# Fitting an antibody to a mixed helical surface

A helical surface that mixes nonpolar side chains with acids, bases and amides poses a chemical problem: a binder must cover the greasy parts without stripping polar groups of water and leaving them unpartnered. The target here was a helix-turn-helix protein from Bacillaceae, and the binder an antibody Fv. All structures were modelled, and every verdict on binding was a prediction from the modelled interface rather than a measurement.

Target sequence: MRQKEKSNQFAIFLYNARLERGWSLREAGMRTGLEPSYINRLERGKRINPSVSTIQSLAVAFQVEMIDLAELVLQTLEKEKNNH

Starting binder: VH: DVQLQESGPGLVKPSQSLSLTCSVTGYSITSYYRWSWIRQFPGNKLEWMGYINFEGSTIFNPSLKSRFSITRDTSKNQFFLKLNSVTTEDTATYYCTRDKSPSWADAFWGQGTSVTVSS VL: DIQLTQTTSSLSASLGDRVTISCRASQDFGNLFNWYQQKPDGTVKLLIYYTDLLASGVPSRFTASGSGRDYSLAISNLEQEDIATYFCQQRHGGLNTFGGGTKLEIK

This is the structural model for those sequences.
Amino acid sequence: MRQKEKSNQFAIFLYNARLERGWSLREAGMRTGLEPSYINRLERGKRINPSVSTIQSLAVAFQVEMIDLAELVLQTLEKEKNNH
Amino acid sequence: DVQLQESGPGLVKPSQSLSLTCSVTGYSITSYYRWSWIRQFPGNKLEWMGYINFEGSTIFNPSLKSRFSITRDTSKNQFFLKLNSVTTEDTATYYCTRDKSPSWADAFWGQGTSVTVSS
Amino acid sequence: DIQLTQTTSSLSASLGDRVTISCRASQDFGNLFNWYQQKPDGTVKLLIYYTDLLASGVPSRFTASGSGRDYSLAISNLEQEDIATYFCQQRHGGLNTFGGGTKLEIK
């Protein structure tokens, strides 16, 4: 994981949550209903503004509260705006 | 406020099983979060052993041998560590913790319970 | 495998000083990096999570930073209550390792 991507707390959460479970990107895709390539982009910080329904799908699959994950996304968005 | 309290025997003989209880008050272990066991050896080294989450799923430290289990009793709001075939190397202070989701940081710790493995 | 090294095992400073505690990871596994305070009575408190985010109720005189393999905790304006041992922790997937601790004494 590159240095820039490590400041994105949402991406960091997703990557480590998947690794902790031993899930491949394909398995994460099956559990979330999301495309594996999209999950990969989220984990790499290439997509930082997922829809509310996407956040909900992730929250259910990774067993976290929707609001906690949404706050992490918002913190990521604020950090990315302040870095521009 | 959530409080965690470890309990169990202070002294265990080699080859026996060690059973520890974490009693949780102020929050239901089935509502949210990950509930972990961490031990501290003489000389201060800390070792994360694993967790049981609010849905009952477990994750264990992959660098430890599978000599232990983590279980729970939701009716008593307790979770447990059972470590089989202990040796003197299992002498430690044992802590139970609750995380700060979704960060994997251990935000709440019990006071710890000392366990000595000695003949 | 994560290995964390806190090369300074013991550190002595005066009230009002600023100290820095270092932690070096064996590999660059990223920013899931936390700091804990263990008081002499064994009580443990989370100070910092995600490298530099302050935990609830922690005074702003605690700050932290780091990237790559090198991480640090800074404590400014030292107070008597800061007598403790400080541990770093890094997580990467299912890997979870603590540093060996740095004991802070105030004279």

Binder residues are marked HC (heavy chain) or LC (light chain) and numbered sequentially along each chain; unmarked residues are the target's. Each mutant was made from and compared with the baseline, the best design so far.

## The helical face around I12 and N16

The first mutant combined HC S to Q at position 57, LC Y to S at position 50 and LC G to N at position 93. Checked in silico, it looked like a severe downgrade, with no reliable pose. HC S57 had made no steady contact, but LC Y50 had covered Q9, I12 and L72, and the LC G93 backbone had hydrogen-bonded to N16. Either LC edit could have been responsible.

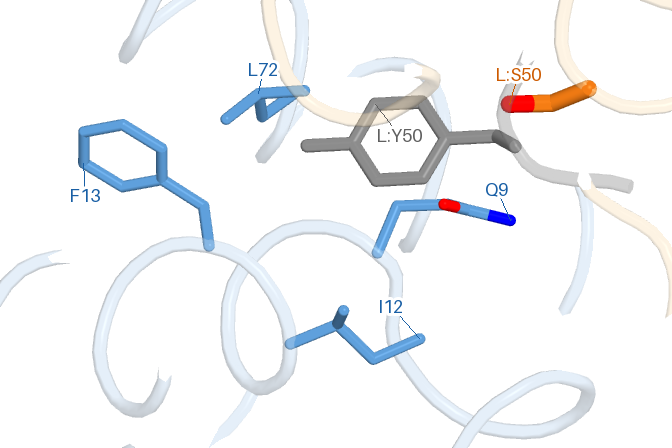
LC Y to S at position 50 near Q9, I12, F13 and L72, with the old side chain gray, the new one orange and target residues blue. Here and below, any dashes link polar atoms that lie close in one sampled model; some don't hold up in repeat predictions, and the text doesn't count them.

The mutant with only LC Y to K at position 50 was predicted to engage the target less strongly than the baseline. It too could not be placed confidently. A flexible, charged lysine was presumably a poor substitute for a broad ring against I12 and L72.

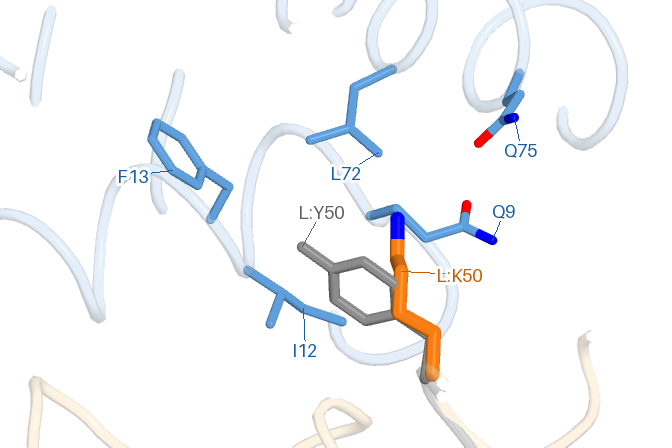
LC Y to K at position 50, laid onto the earlier pose near Q9, I12 and L72.

When introduced together, HC I to S at position 59, LC L to A at position 32 and LC G to Y at position 93 greatly impaired predicted binding. The pose was uncertain. The smaller residues may have forfeited the packing of HC I59 on E20 and LC L32 on I12 and N16, while tyrosine may have crowded the backbone bond to N16.

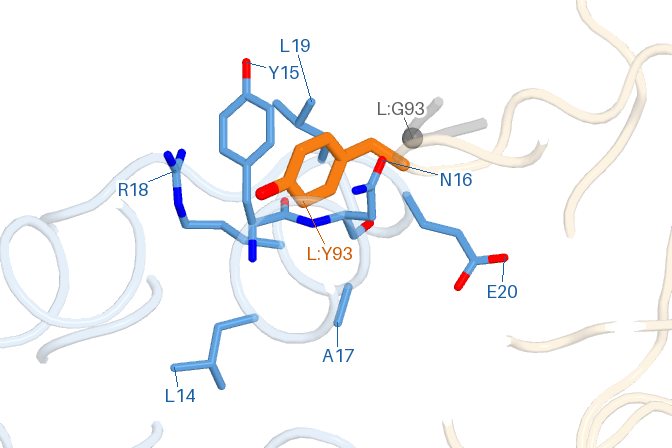
LC G to Y at position 93, laid onto the earlier pose near N16, L19 and E20.

## The nonpolar patches and their rim

Introducing HC P to V at position 102 and LC L to I at position 32 increased predicted affinity, and this mutant became the baseline. Valine kept proline's contacts with F13 and D68 and also reached V64 and L69, while isoleucine lay on I12 and N16 as leucine had. Fuller nonpolar packing by valine was a plausible cause, although neither edit was tested alone.

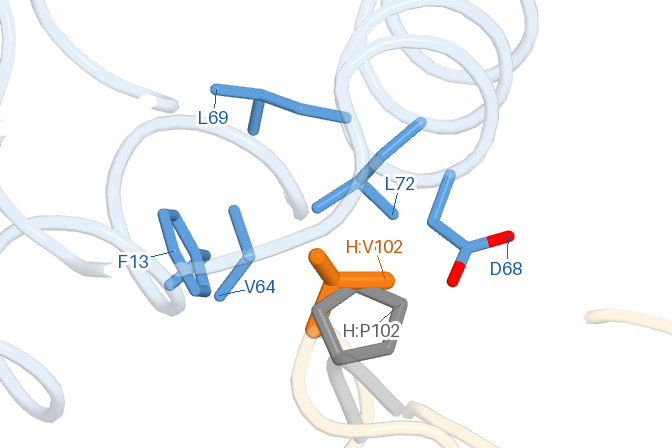
HC P to V at position 102 among F13, V64, D68 and L69.

Three HC edits, Y to K at position 32, F to S at position 54 and E to D at position 55, made computed binding essentially no different and were not kept. Lysine lay along Q63, V64 and E65 as tyrosine had, serine only grazed Q63 where phenylalanine had packed, and aspartate preserved a hydrogen bond to Q63. This polar edge appeared tolerant.

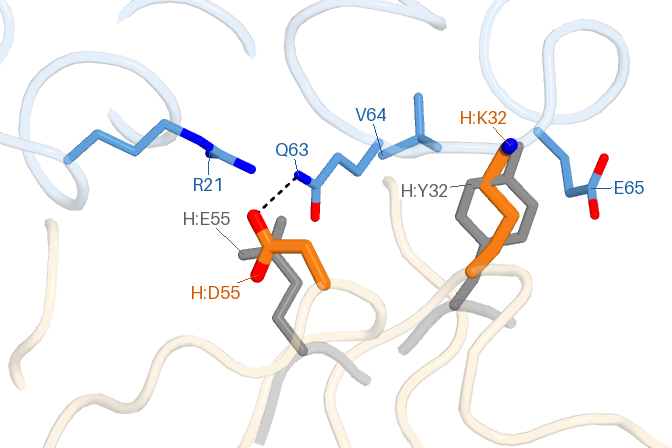
HC Y to K at position 32 and E to D at position 55 beside Q63, V64 and E65.

The complex with LC H to L at position 92 was predicted to be tighter, so the edit entered the baseline. Both side chains rested on L19, and HC W104 gained packing against E20. Leucine probably suited its aliphatic partner better than a polar imidazole did.

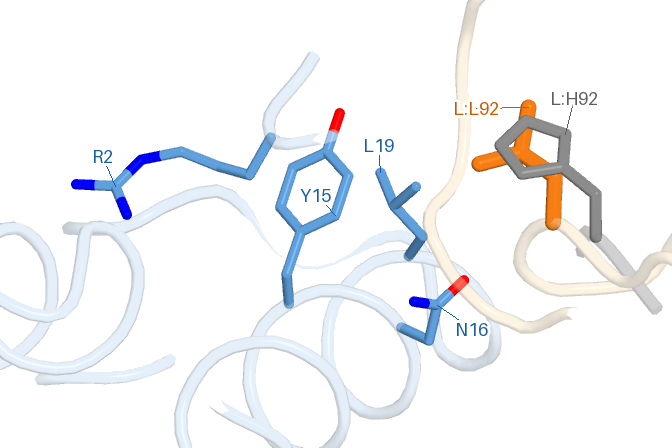
LC H to L at position 92 near Y15, N16 and L19.

Checked in silico, HC Y to G at position 32 with LC N to A at position 31 and LC L to T at position 95 looked like an even trade, and the baseline stood. Glycine gave up the packing on Q63, V64 and E65, alanine only brushed I12 where asparagine had packed, and LC position 95 remained without a steady partner. A new hydrogen bond from HC S101 to D68 may have compensated.

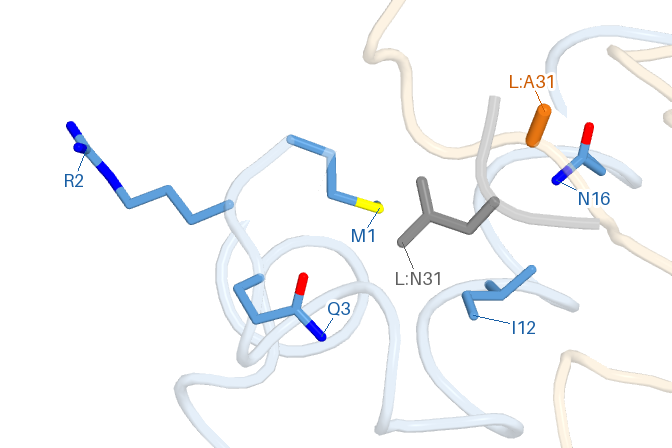
LC N to A at position 31 near I12 and N16.

The mutant with LC L to N at position 53 engaged the target about as strongly as the baseline in the model, and was set aside. Packing on Q9 gave way to hydrogen bonds with Q9 and K79. Such bonds may merely have replaced those the groups already made with water.

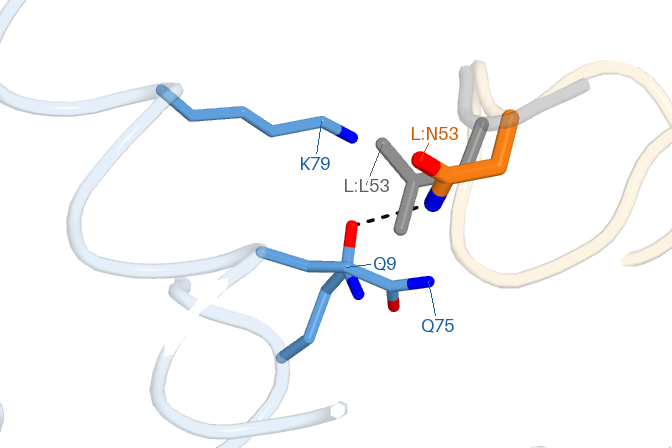
LC L to N at position 53 beside Q9, Q75 and K79.

## The LC loops and the contacts at E20

When introduced together, LC N to Y at position 31, I to L at position 32 and D to T at position 52 badly impaired predicted binding. No dependable pose emerged. The first two positions had packed on I12, and LC D52 had formed a salt bridge with K79 that neutral threonine could not reproduce. Their contributions could not be separated.

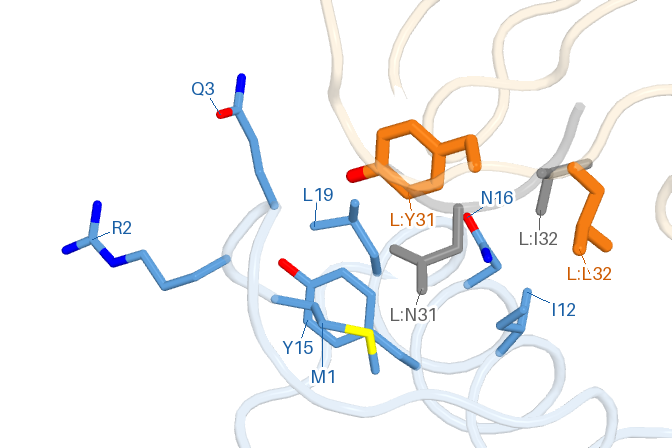
LC N to Y at position 31 and I to L at position 32 near I12, Y15 and N16.

Introducing HC R to K at position 34 and LC N to W at position 31 sharply decreased predicted affinity. Lysine retained the salt bridge to E20, while tryptophan lost asparagine's contact with I12 and found no steady replacement. These modest differences did not explain so large a drop.

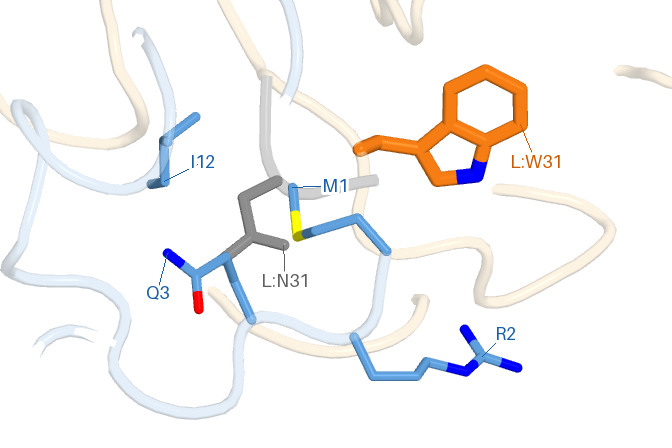
LC N to W at position 31 near M1, R2, Q3 and I12.

LC Y to T at position 50, Q to V at position 90 and G to P at position 93 made computed binding much weaker, leaving the pose unresolved. LC Q90 had lacked a steady contact. Threonine was probably too small to span Q9, I12 and L72, and proline, with its constrained backbone and no amide hydrogen, may have disrupted the bond to N16.

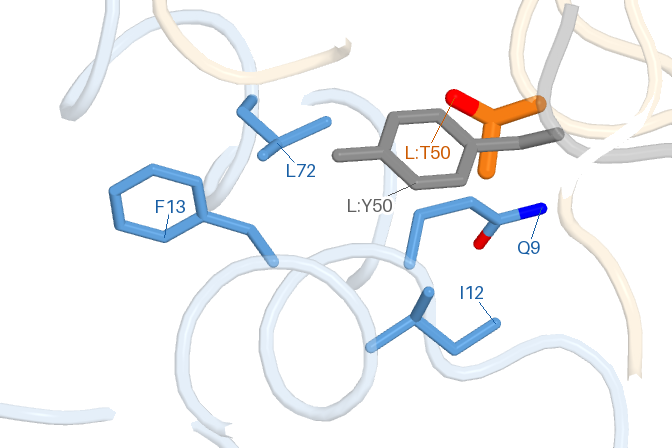
LC Y to T at position 50 beside Q9, I12, F13 and L72.

The complex with HC W to Y at position 104, LC G to R at position 30 and LC R to G at position 91 was predicted to be tighter, and all three edits joined the baseline. Tyrosine kept tryptophan's packing on F13, N16 and E20, lost A17 and hydrogen-bonded to E20. LC position 91 only skimmed N16 before and after. LC R30 exchanged glycine's backbone bond to Q3 for one to N16, packed on E5 and Y15, and bonded to the E43 backbone. That reach may have outweighed its closeness to the like-charged R44, though no edit was isolated.

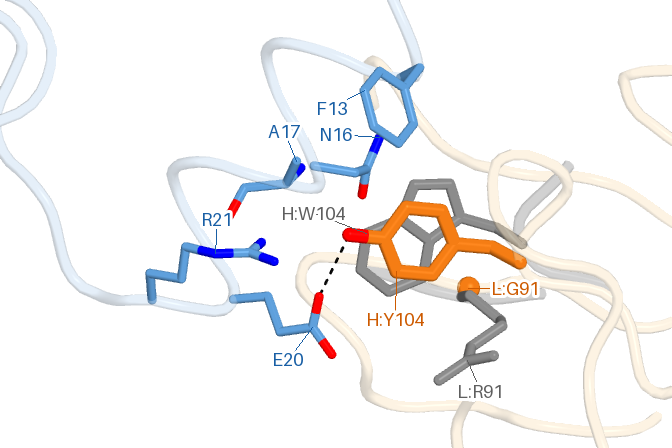
HC W to Y at position 104 and LC R to G at position 91 near F13, N16 and E20.

Checked in silico, LC R to Y at position 30 with LC N to L at position 31 looked like a major downgrade. Tyrosine reproduced none of arginine's bonds and only grazed N16, while position 31 stayed marginal. The binder shifted and the salt bridge from HC R34 to E20 broke, suggesting that LC R30 had helped hold the pose.

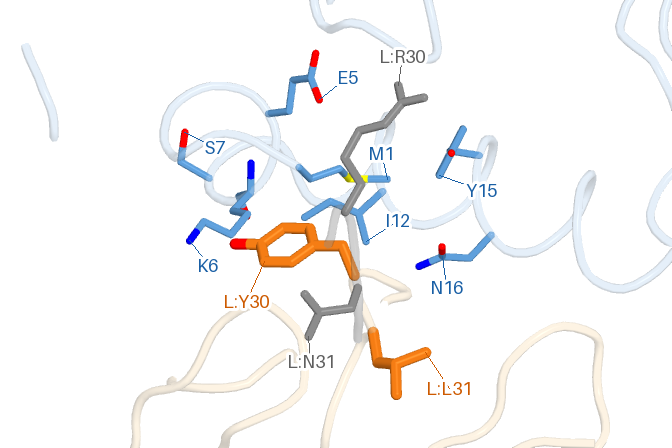
LC R to Y at position 30 and N to L at position 31 near E5, I12, Y15 and N16.

The mutant with HC Y to N at position 51 was predicted to engage the target as strongly as the baseline, and was not retained. The shorter side chain lost tyrosine's hydrogen bond to E20, which was apparently dispensable, perhaps because HC R34 still paired with that acid.

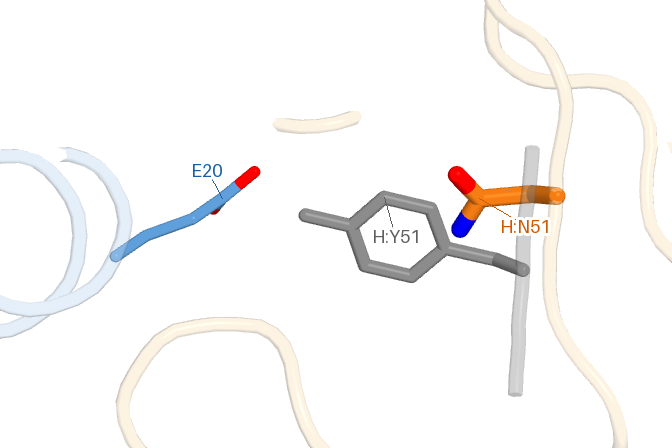
HC Y to N at position 51 beside E20.

When introduced together, LC I to S at position 32, D to E at position 52 and G to Q at position 93 severely impaired predicted binding. Serine abandoned I12 and N16, although glutamate kept the salt bridge to K79. In a shifted pose, the backbone bond from LC position 93 moved from N16 to E20, which lost its bonds to HC R34 and HC Y51. The new contact seemed a poor exchange.

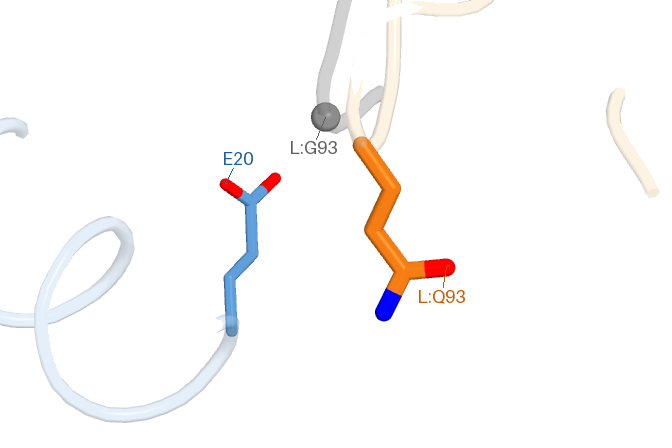
LC G to Q at position 93 beside E20, with the old binder laid onto the new pose.

Introducing LC N to Y at position 31, L to A at position 53 and G to D at position 91 increased predicted affinity, giving a new baseline. Positions 31 and 91 still made only glancing contact, and alanine largely withdrew from Q9 and Q75. LC Y50 gained packing on F13, but HC Y104 lost its hold on E20. The contacts offered no clear explanation.

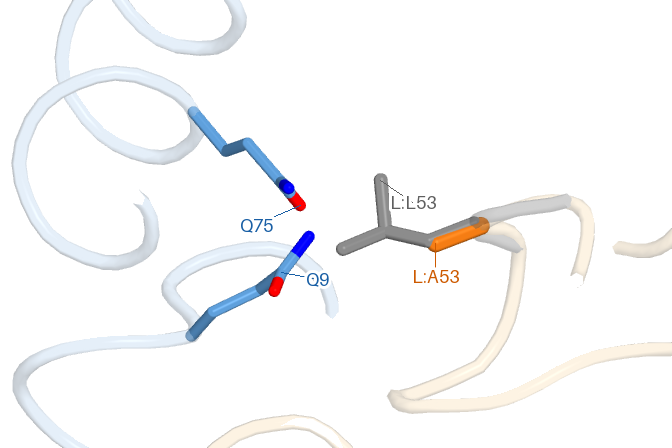
LC L to A at position 53 beside Q9 and Q75.

## What the surface favored

This last baseline was the best design, with a confidently modelled interface and predicted binding far better than at the start.

Final binder: VH: DVQLQESGPGLVKPSQSLSLTCSVTGYSITSYYRWSWIRQFPGNKLEWMGYINFEGSTIFNPSLKSRFSITRDTSKNQFFLKLNSVTTEDTATYYCTRDKSVSYADAFWGQGTSVTVSS VL: DIQLTQTTSSLSASLGDRVTISCRASQDFRYIFNWYQQKPDGTVKLLIYYTDALASGVPSRFTASGSGRDYSLAISNLEQEDIATYFCQQDLGGLNTFGGGTKLEIK

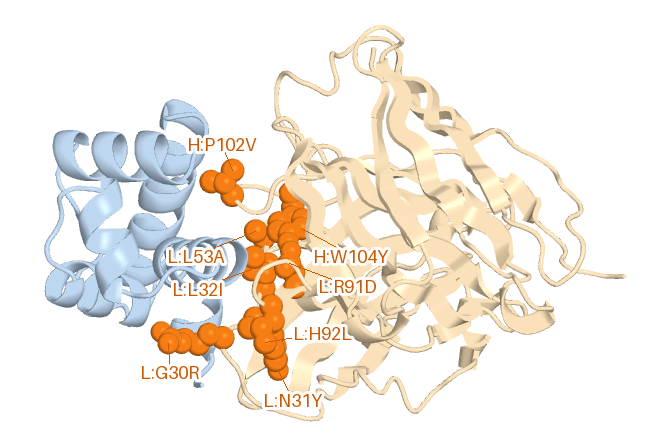
The final complex, target pale blue and binder pale orange, with side chains that differ from the start as orange spheres.

The predictions favored an aromatic ring at LC position 50 over Q9, I12, F13 and L72, and leucine at LC position 92 against L19. On evidence from combined edits, they also favored branched nonpolar residues at HC position 102, facing F13, V64 and L69, and at LC position 32, facing N16. The preferred polar framework comprised arginine at LC position 30 reaching the E43 backbone, glycine at LC position 93 bonded to N16, and salt bridges from HC R34 to E20 and LC D52 to K79.

The edits to avoid were lysine or small polar residues at LC position 50, shrinking LC position 32, and replacing LC G93, although only the lysine was tested alone. The edge from Q63 to E65 tolerated change, and extra hydrogen bonds to Q9 and K79 brought no predicted gain.